# Substitutions in a minibinder against an anti-sigma factor antagonist

The target was an anti-sigma factor antagonist from Pseudomonadota, or possibly one domain of it. Its site was a mostly helical surface of aliphatic side chains, bordered by serines and other polar or charged residues.

Target sequence: MNVKLTFKREDRDNQAVLLRVKGDVTIHTSPRLREELKPLFSASMKEVHVALDDVGFMDSSGIATLVEGLQWARMTGGHFVLSGLSENVRDVFELAKLDTVFDIEDSTA

Starting minibinder, 89 residues: MSKKESKEILKIFQEKLLKVAEMILKGPTPEGIELFIELFDLVVEAKKEYDKGNEEWFKKKKKKPKEYDKIIKKKEEEVKKKLKLKKKQ

Backbone model:
Amino acid sequence: MNVKLTFKREDRDNQAVLLRVKGDVTIHTSPRLREELKPLFSASMKEVHVALDDVGFMDSSGIATLVEGLQWARMTGGHFVLSGLSENVRDVFELAKLDTVFDIEDSTA
Amino acid sequence: MSKKESKEILKIFQEKLLKVAEMILKGPTPEGIELFIELFDLVVEAKKEYDKGNEEWFKKKKKKPKEYDKIIKKKEEEVKKKLKLKKKQ
Repeated sequence: MNVKLTFKREDRDNQAVLLRVKGDVTIHTSPRLREELKPLFSASMKEVHVALDDVGFMDSSGIATLVEGLQWARMTGGHFVLSGLSENVRDVFELAKLDTVFDIEDSTA
Repeated sequence: MSKKESKEILKIFQEKLLKVAEMILKGPTPEGIELFIELFDLVVEAKKEYDKGNEEWFKKKKKKPKEYDKIIKKKEEEVKKKLKLKKKQ
């Protein structure tokens, strides 16, 4: 099976970073997501933004990785923002009540 | 078991999942992350079975909320103990 997850990192002024994620986040690909996310949370980083516009599917392993990301942001005092959740991904976030935990921006806004 | 009772069990599983997410945010451990994954998968399955009207599935799961309460409470106490030790150090 093609297990392809790709990333594009865009560093911003004011100690912010955007990580664009493309593909499905599954048990097979979430370790790559974790590897790309973890280095972003340094003491000097004030915002980590993960754009999920091109993520069509995410399972529980991917969700757990995002929860870890939020915890890393809280340890460093940074802000963790998600955007561009597809309808399918948003449905699972809402099912798990995680929409009350994360800062989520709608890509259409 | 009625459809109303099944929906209430589903809501309880959702509440437990959120509690585990909050516990991870205070202090992640491999066991806490595994518990989150397990509960997340359970909530997804429960939603599917609820939409099918499979009340027998929920009858078999009736005692699971109490089992998870015990597991979550134990893990919360472990996290609190570790945080108090760090504060004193």

All structures and effects on binding were computed predictions, not measurements.

Binder helix 1 ran from target Leu95, Ala96 and Lys97 to Val67, Leu70 and Gln71. Helix 2 covered the target from Ser60 to Glu68 and also reached Val92, Leu95 and Ala96. Each round altered the best binder so far, called the reference, and substitutions were carried forward only where stated.

## Contacts along helices 1 and 2

In round 1, p.Ile24Val with p.Lys47Asp was predicted to weaken binding. Binder position 24, in helix 1, still touched target Val67, and position 47, in helix 2, still touched Leu95. Both new side chains were shorter and may have buried less nonpolar surface, but their effects were not separated.

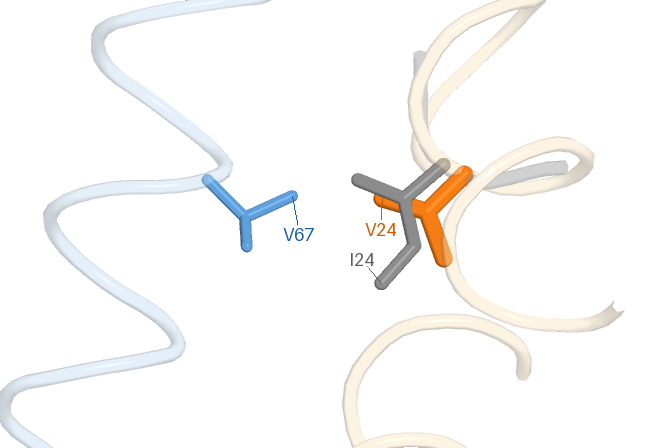
Binder p.Ile24Val beside target Val67, with the old side chain in gray, the new one in orange and the target in blue. Only one of the repeated predictions is pictured each time, with dashes for its possible hydrogen bonds; some don't hold up in repeat predictions, and the text doesn't count them.

Round 2 introduced p.Asp41Thr in helix 2, which was predicted to impair binding severely. Binder Asp41 had formed a hydrogen bond with target Ser60, whereas the variant could not be placed reliably on the target. A neutral, branched threonine probably could not meet the serine as the carboxylate had.

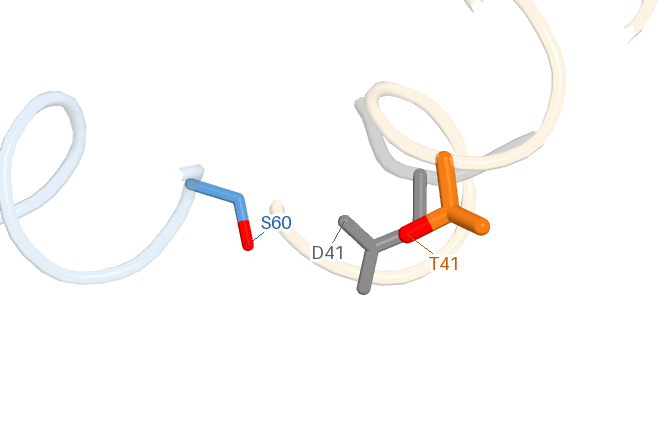
Binder p.Asp41Thr with target Ser60.

The helix 1 pair p.Leu18Tyr and p.Ala21Tyr underperformed in silico in round 3. Binder position 18 exchanged target Lys97 for Val101. Binder Ala21 had only grazed target Val67 and Leu98, while Tyr21 lay against both, plus Leu70 and Val101. However, binder Leu25 lost target Val67, suggesting that the added bulk disturbed existing packing.

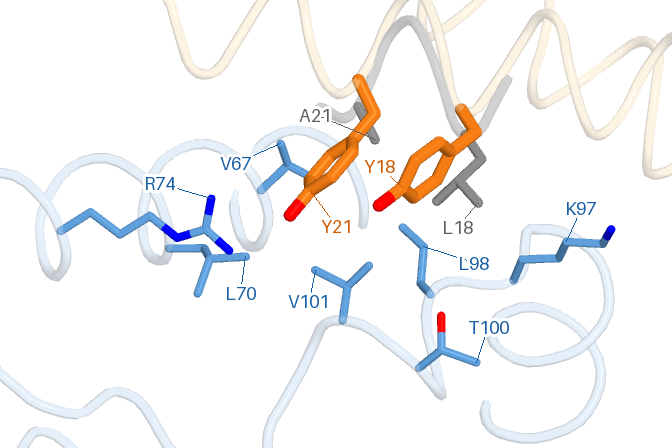
Binder p.Leu18Tyr and p.Ala21Tyr with target residues including Val67, Leu70, Lys97, Leu98 and Val101.

In round 4, p.Phe40Trp in helix 2 was predicted to be strongly deleterious. Binder Phe40 had sat among target Ser60, Ile63, Val92 and Ala96, and tryptophan yielded no dependable arrangement of the complex. The larger indole may not have fitted this space.

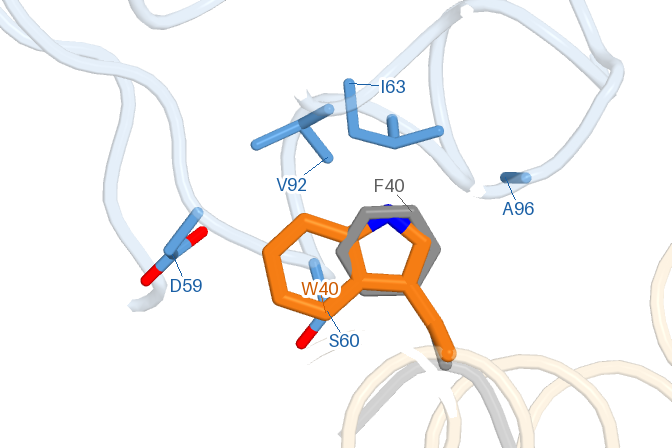
Binder p.Phe40Trp with target Asp59, Ser60, Ile63, Val92 and Ala96.

Round 5 combined p.Ile37Glu and p.Tyr68Asn, which were predicted to strengthen binding and entered the reference. In helix 2, binder Glu37 kept the isoleucine's contacts with target Ser60 and Ser61 but lost Ala64. Binder position 68, in helix 3, had no persistent target contact in either form. Glutamate plausibly suited the polar serines better, although neither substitution was tested alone.

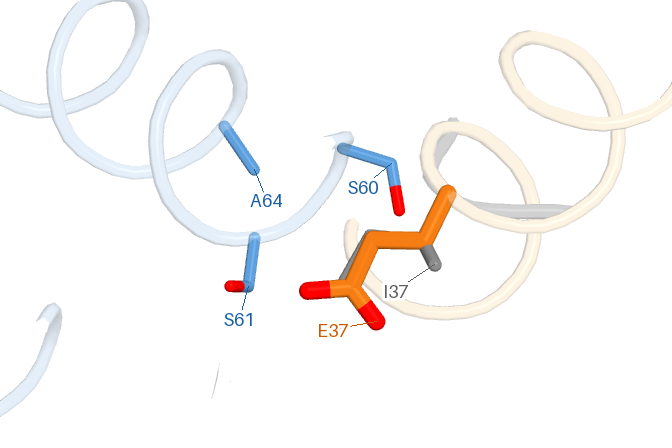
Binder p.Ile37Glu with target Ser60, Ser61 and Ala64.

## The helix 1 face and positions beyond it

In round 6, p.Ala21Asn with p.Leu25Asp was predicted to weaken binding greatly. Binder position 21 remained marginal, brushing target Val67 and Val101 instead of Val67 and Leu98. Binder Leu25 had rested on target Val67, Leu70 and Gln71, whereas Asp25 formed a salt bridge with Arg74. Neither that bridge nor a new contact between binder Glu37 and target Ala64 appeared to repay the lost hydrophobic packing, though Asn21 may also have contributed.

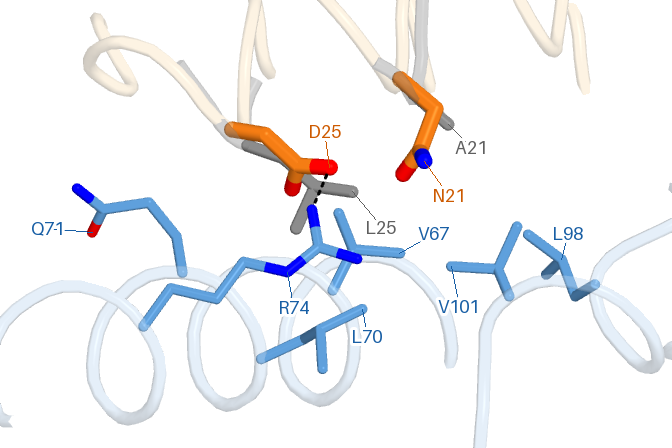
Binder p.Ala21Asn and p.Leu25Asp with target Val67, Leu70, Gln71, Arg74, Leu98 and Val101.

Round 7 tested p.Lys74Glu, a charge reversal in helix 3 that was predicted to be neutral. Neither side chain engaged the target consistently.

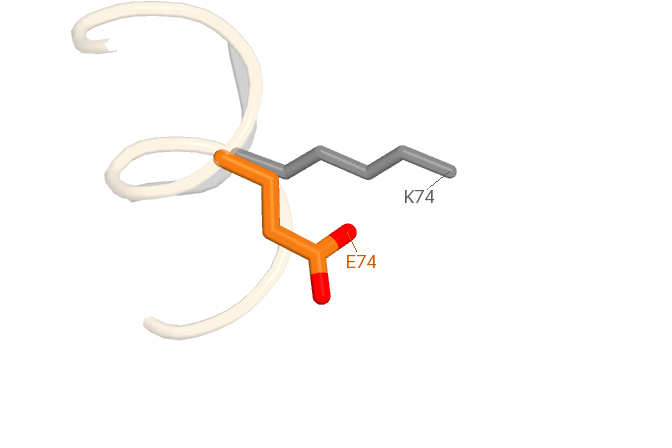
Binder p.Lys74Glu, with no target residue close enough to draw.

With p.Leu25Phe, round 8 underperformed markedly in silico. Binder Phe25 kept target Leu70 and reached Arg74 but lost Val67 and Gln71. Aspartate had lost those two contacts as well, suggesting that this patch required the shape of leucine and that hydrophobicity alone was insufficient.

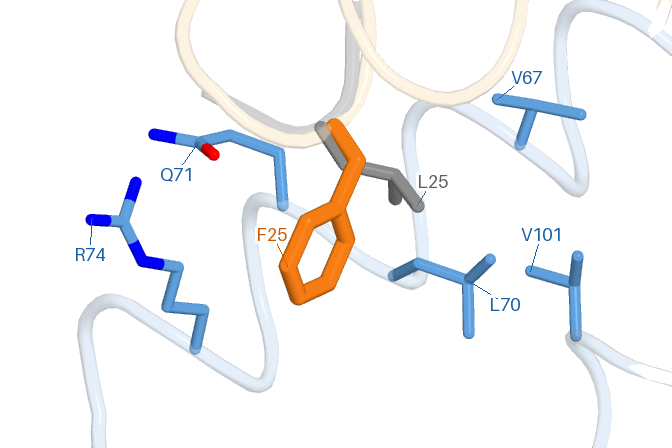
Binder p.Leu25Phe with target Val67, Leu70, Gln71, Arg74 and Val101.

Round 9 paired p.Leu17Met in helix 1 with p.Val44Thr in helix 2 and was predicted to impair binding substantially. Binder position 17 still met target Ala96, and position 44 still only skimmed Leu95, but binder Gln14 no longer lay against target Lys97. These small changes did not explain so large an effect. Methionine's flexibility or threonine's polarity may have unsettled the helices.

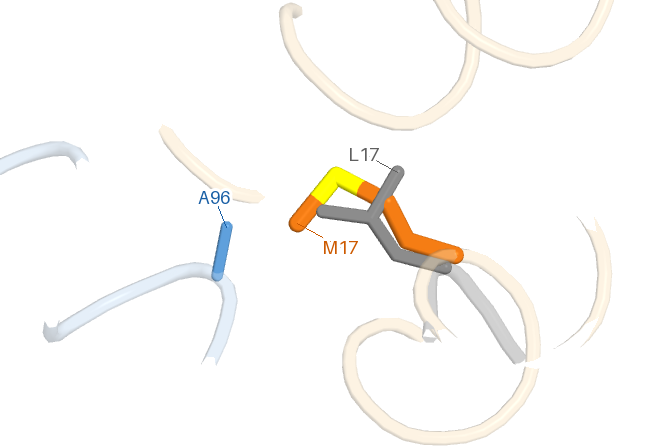
Binder p.Leu17Met with target Ala96.

## The patch around target Ser60 and positions outside the interface

In round 10, p.Phe40Leu was predicted to improve binding and was carried forward. Binder Leu40 retained target Ser60, Ile63 and Val92 while giving up Ala96, and binder Glu37 gained target Ala64. Together with the tryptophan result, this suggested that a smaller side chain let helix 2 settle more comfortably.

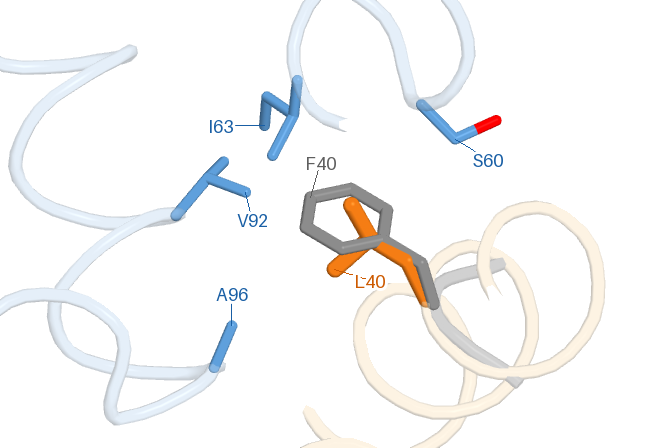
Binder p.Phe40Leu with target Ser60, Ile63, Val92 and Ala96.

The round 11 substitution, p.Glu37Asp, was predicted to be highly deleterious. Binder Asp37 made a hydrogen bond to target Ser60 but no longer touched Ser61 or Ala64. Because the charge was unchanged, the extra reach of glutamate was probably what mattered.

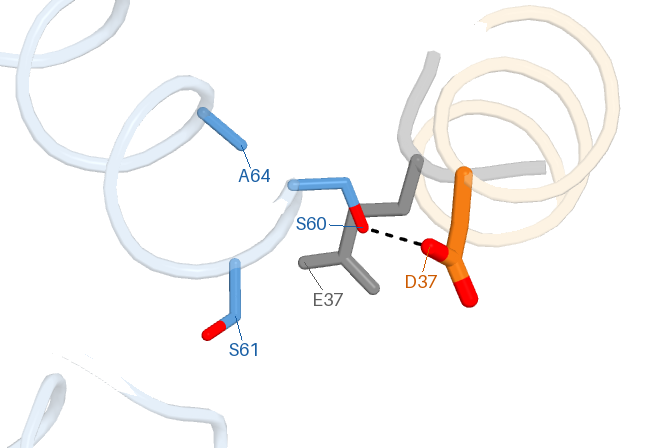
Binder p.Glu37Asp with target Ser60, Ser61 and Ala64.

Round 12 introduced p.Lys16Gln in helix 1, and the variant outperformed the reference in silico, replacing it. Neither residue held a stable contact with the target, so the contacts left the gain unexplained. An indirect effect of removing a positive charge was possible.

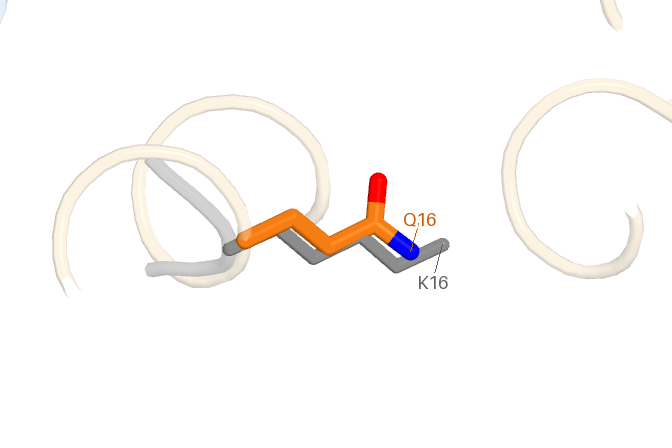
Binder p.Lys16Gln, with no target residue near enough to show.

In round 13, p.Asp69Asn was predicted to leave binding essentially unchanged. This helix 3 position lacked a regular target partner with or without its charge.

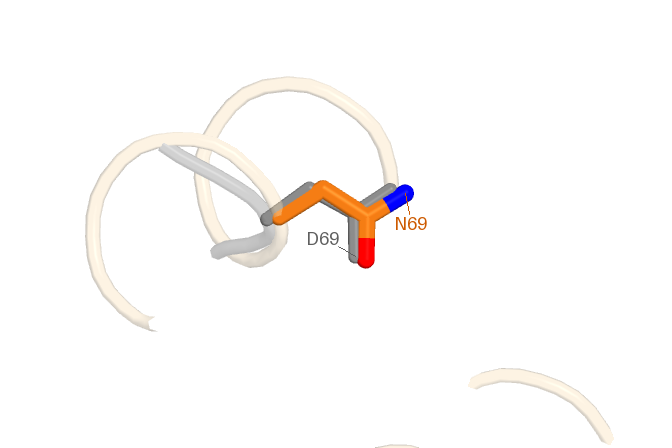
Binder p.Asp69Asn, with no target residue within drawing range.

Round 14 tested the reversion p.Leu40Phe, which was predicted to weaken binding. In this reference, binder Leu40 touched only target Ser60 and Ile63, and phenylalanine added Val92 and Ala96. The wider contact again brought no advantage, supporting the inference that leucine fitted better.

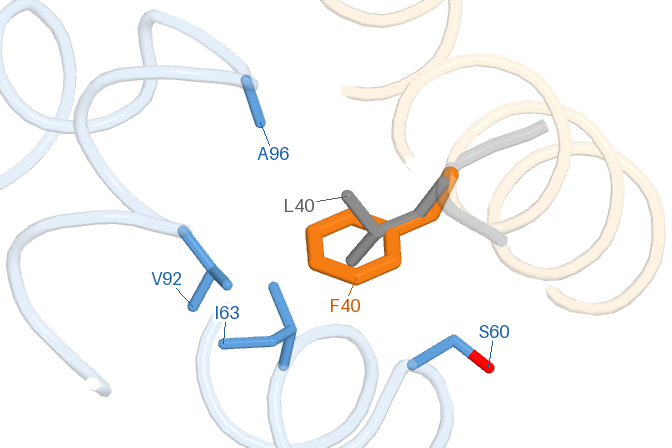
Binder p.Leu40Phe with target Ser60, Ile63, Val92 and Ala96.

Together, p.Glu37Gln and p.Leu40Phe underperformed in silico in round 15. Binder Phe40 again added target Val92 and Ala96, while binder Gln37 kept target Ser60 but lost Ser61 and Ala64. Since the reversion had been unfavorable alone, no separate cost could be assigned to glutamine.

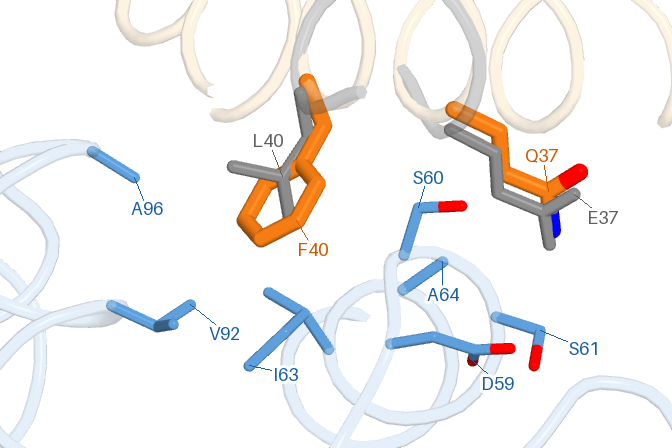
Binder p.Glu37Gln and p.Leu40Phe with target residues including Ser60, Ser61, Ile63, Ala64, Val92 and Ala96.

In round 16, p.Ile71Leu was predicted to be neutral. It exchanged one aliphatic isomer for another in helix 3, and neither made lasting contact with the target.

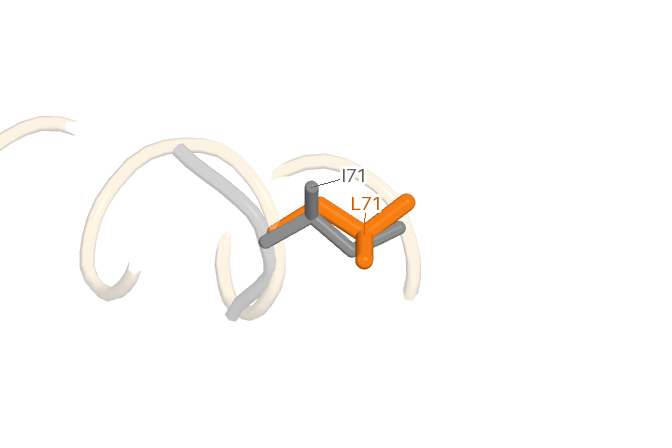
Binder p.Ile71Leu, with no target residue close enough to appear.

Round 17 introduced p.Lys88Asn, which roughly matched the reference in silico. Near the C-terminal end of helix 3, neither lysine nor asparagine had a consistent target partner.

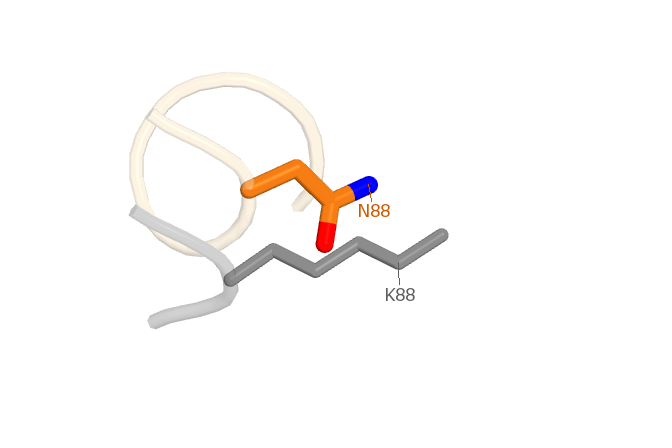
Binder p.Lys88Asn, with no target residue near enough to draw.

## The interface as a whole

The best design was the round 12 reference, carrying p.Lys16Gln, p.Ile37Glu, p.Phe40Leu and p.Tyr68Asn. It far outperformed the starting design in silico, and its interface was predicted with confidence.

Final sequence: MSKKESKEILKIFQEQLLKVAEMILKGPTPEGIELFEELLDLVVEAKKEYDKGNEEWFKKKKKKPKENDKIIKKKEEEVKKKLKLKKKQ

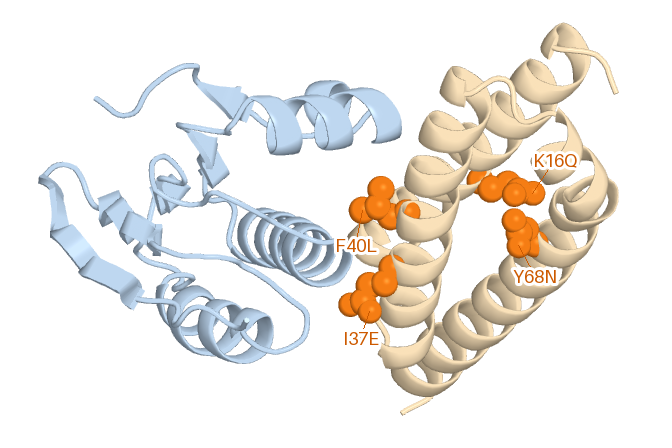
The final complex, with the target in pale blue, the binder in pale orange and side chains differing from the start as orange spheres.

The predictions favored a closely fitted hydrophobic face. Binder Ile24, Leu25 and Phe36 surrounded target Val67, with Leu25 extending to Leu70 and Gln71, and Phe36 to Ile63 and Ala64. Binder Leu17 covered target Ala96, while binder Val43 and Lys47 met target Leu95, whose backbone formed a hydrogen bond with binder Gln14. Binder Pro28 and Ile33 touched target Gln71 and Glu68, respectively. Binder positions 14, 28, 33, 36 and 43 were never varied, so their preferences remained unknown.

Around target Ser60, the predictions favored glutamate over the shorter aspartate at binder position 37, leucine over aromatic residues at 40, and a hydrogen-bonding aspartate over threonine at 41. Elsewhere they disfavored replacing binder Leu25, placing tyrosines at both 18 and 21, shortening 24 and 47 together, and combining methionine at 17 with threonine at 44. Overall, they favored preserving the aliphatic fit and the acidic residues beside the target serines over adding bulk or new contacts at their expense.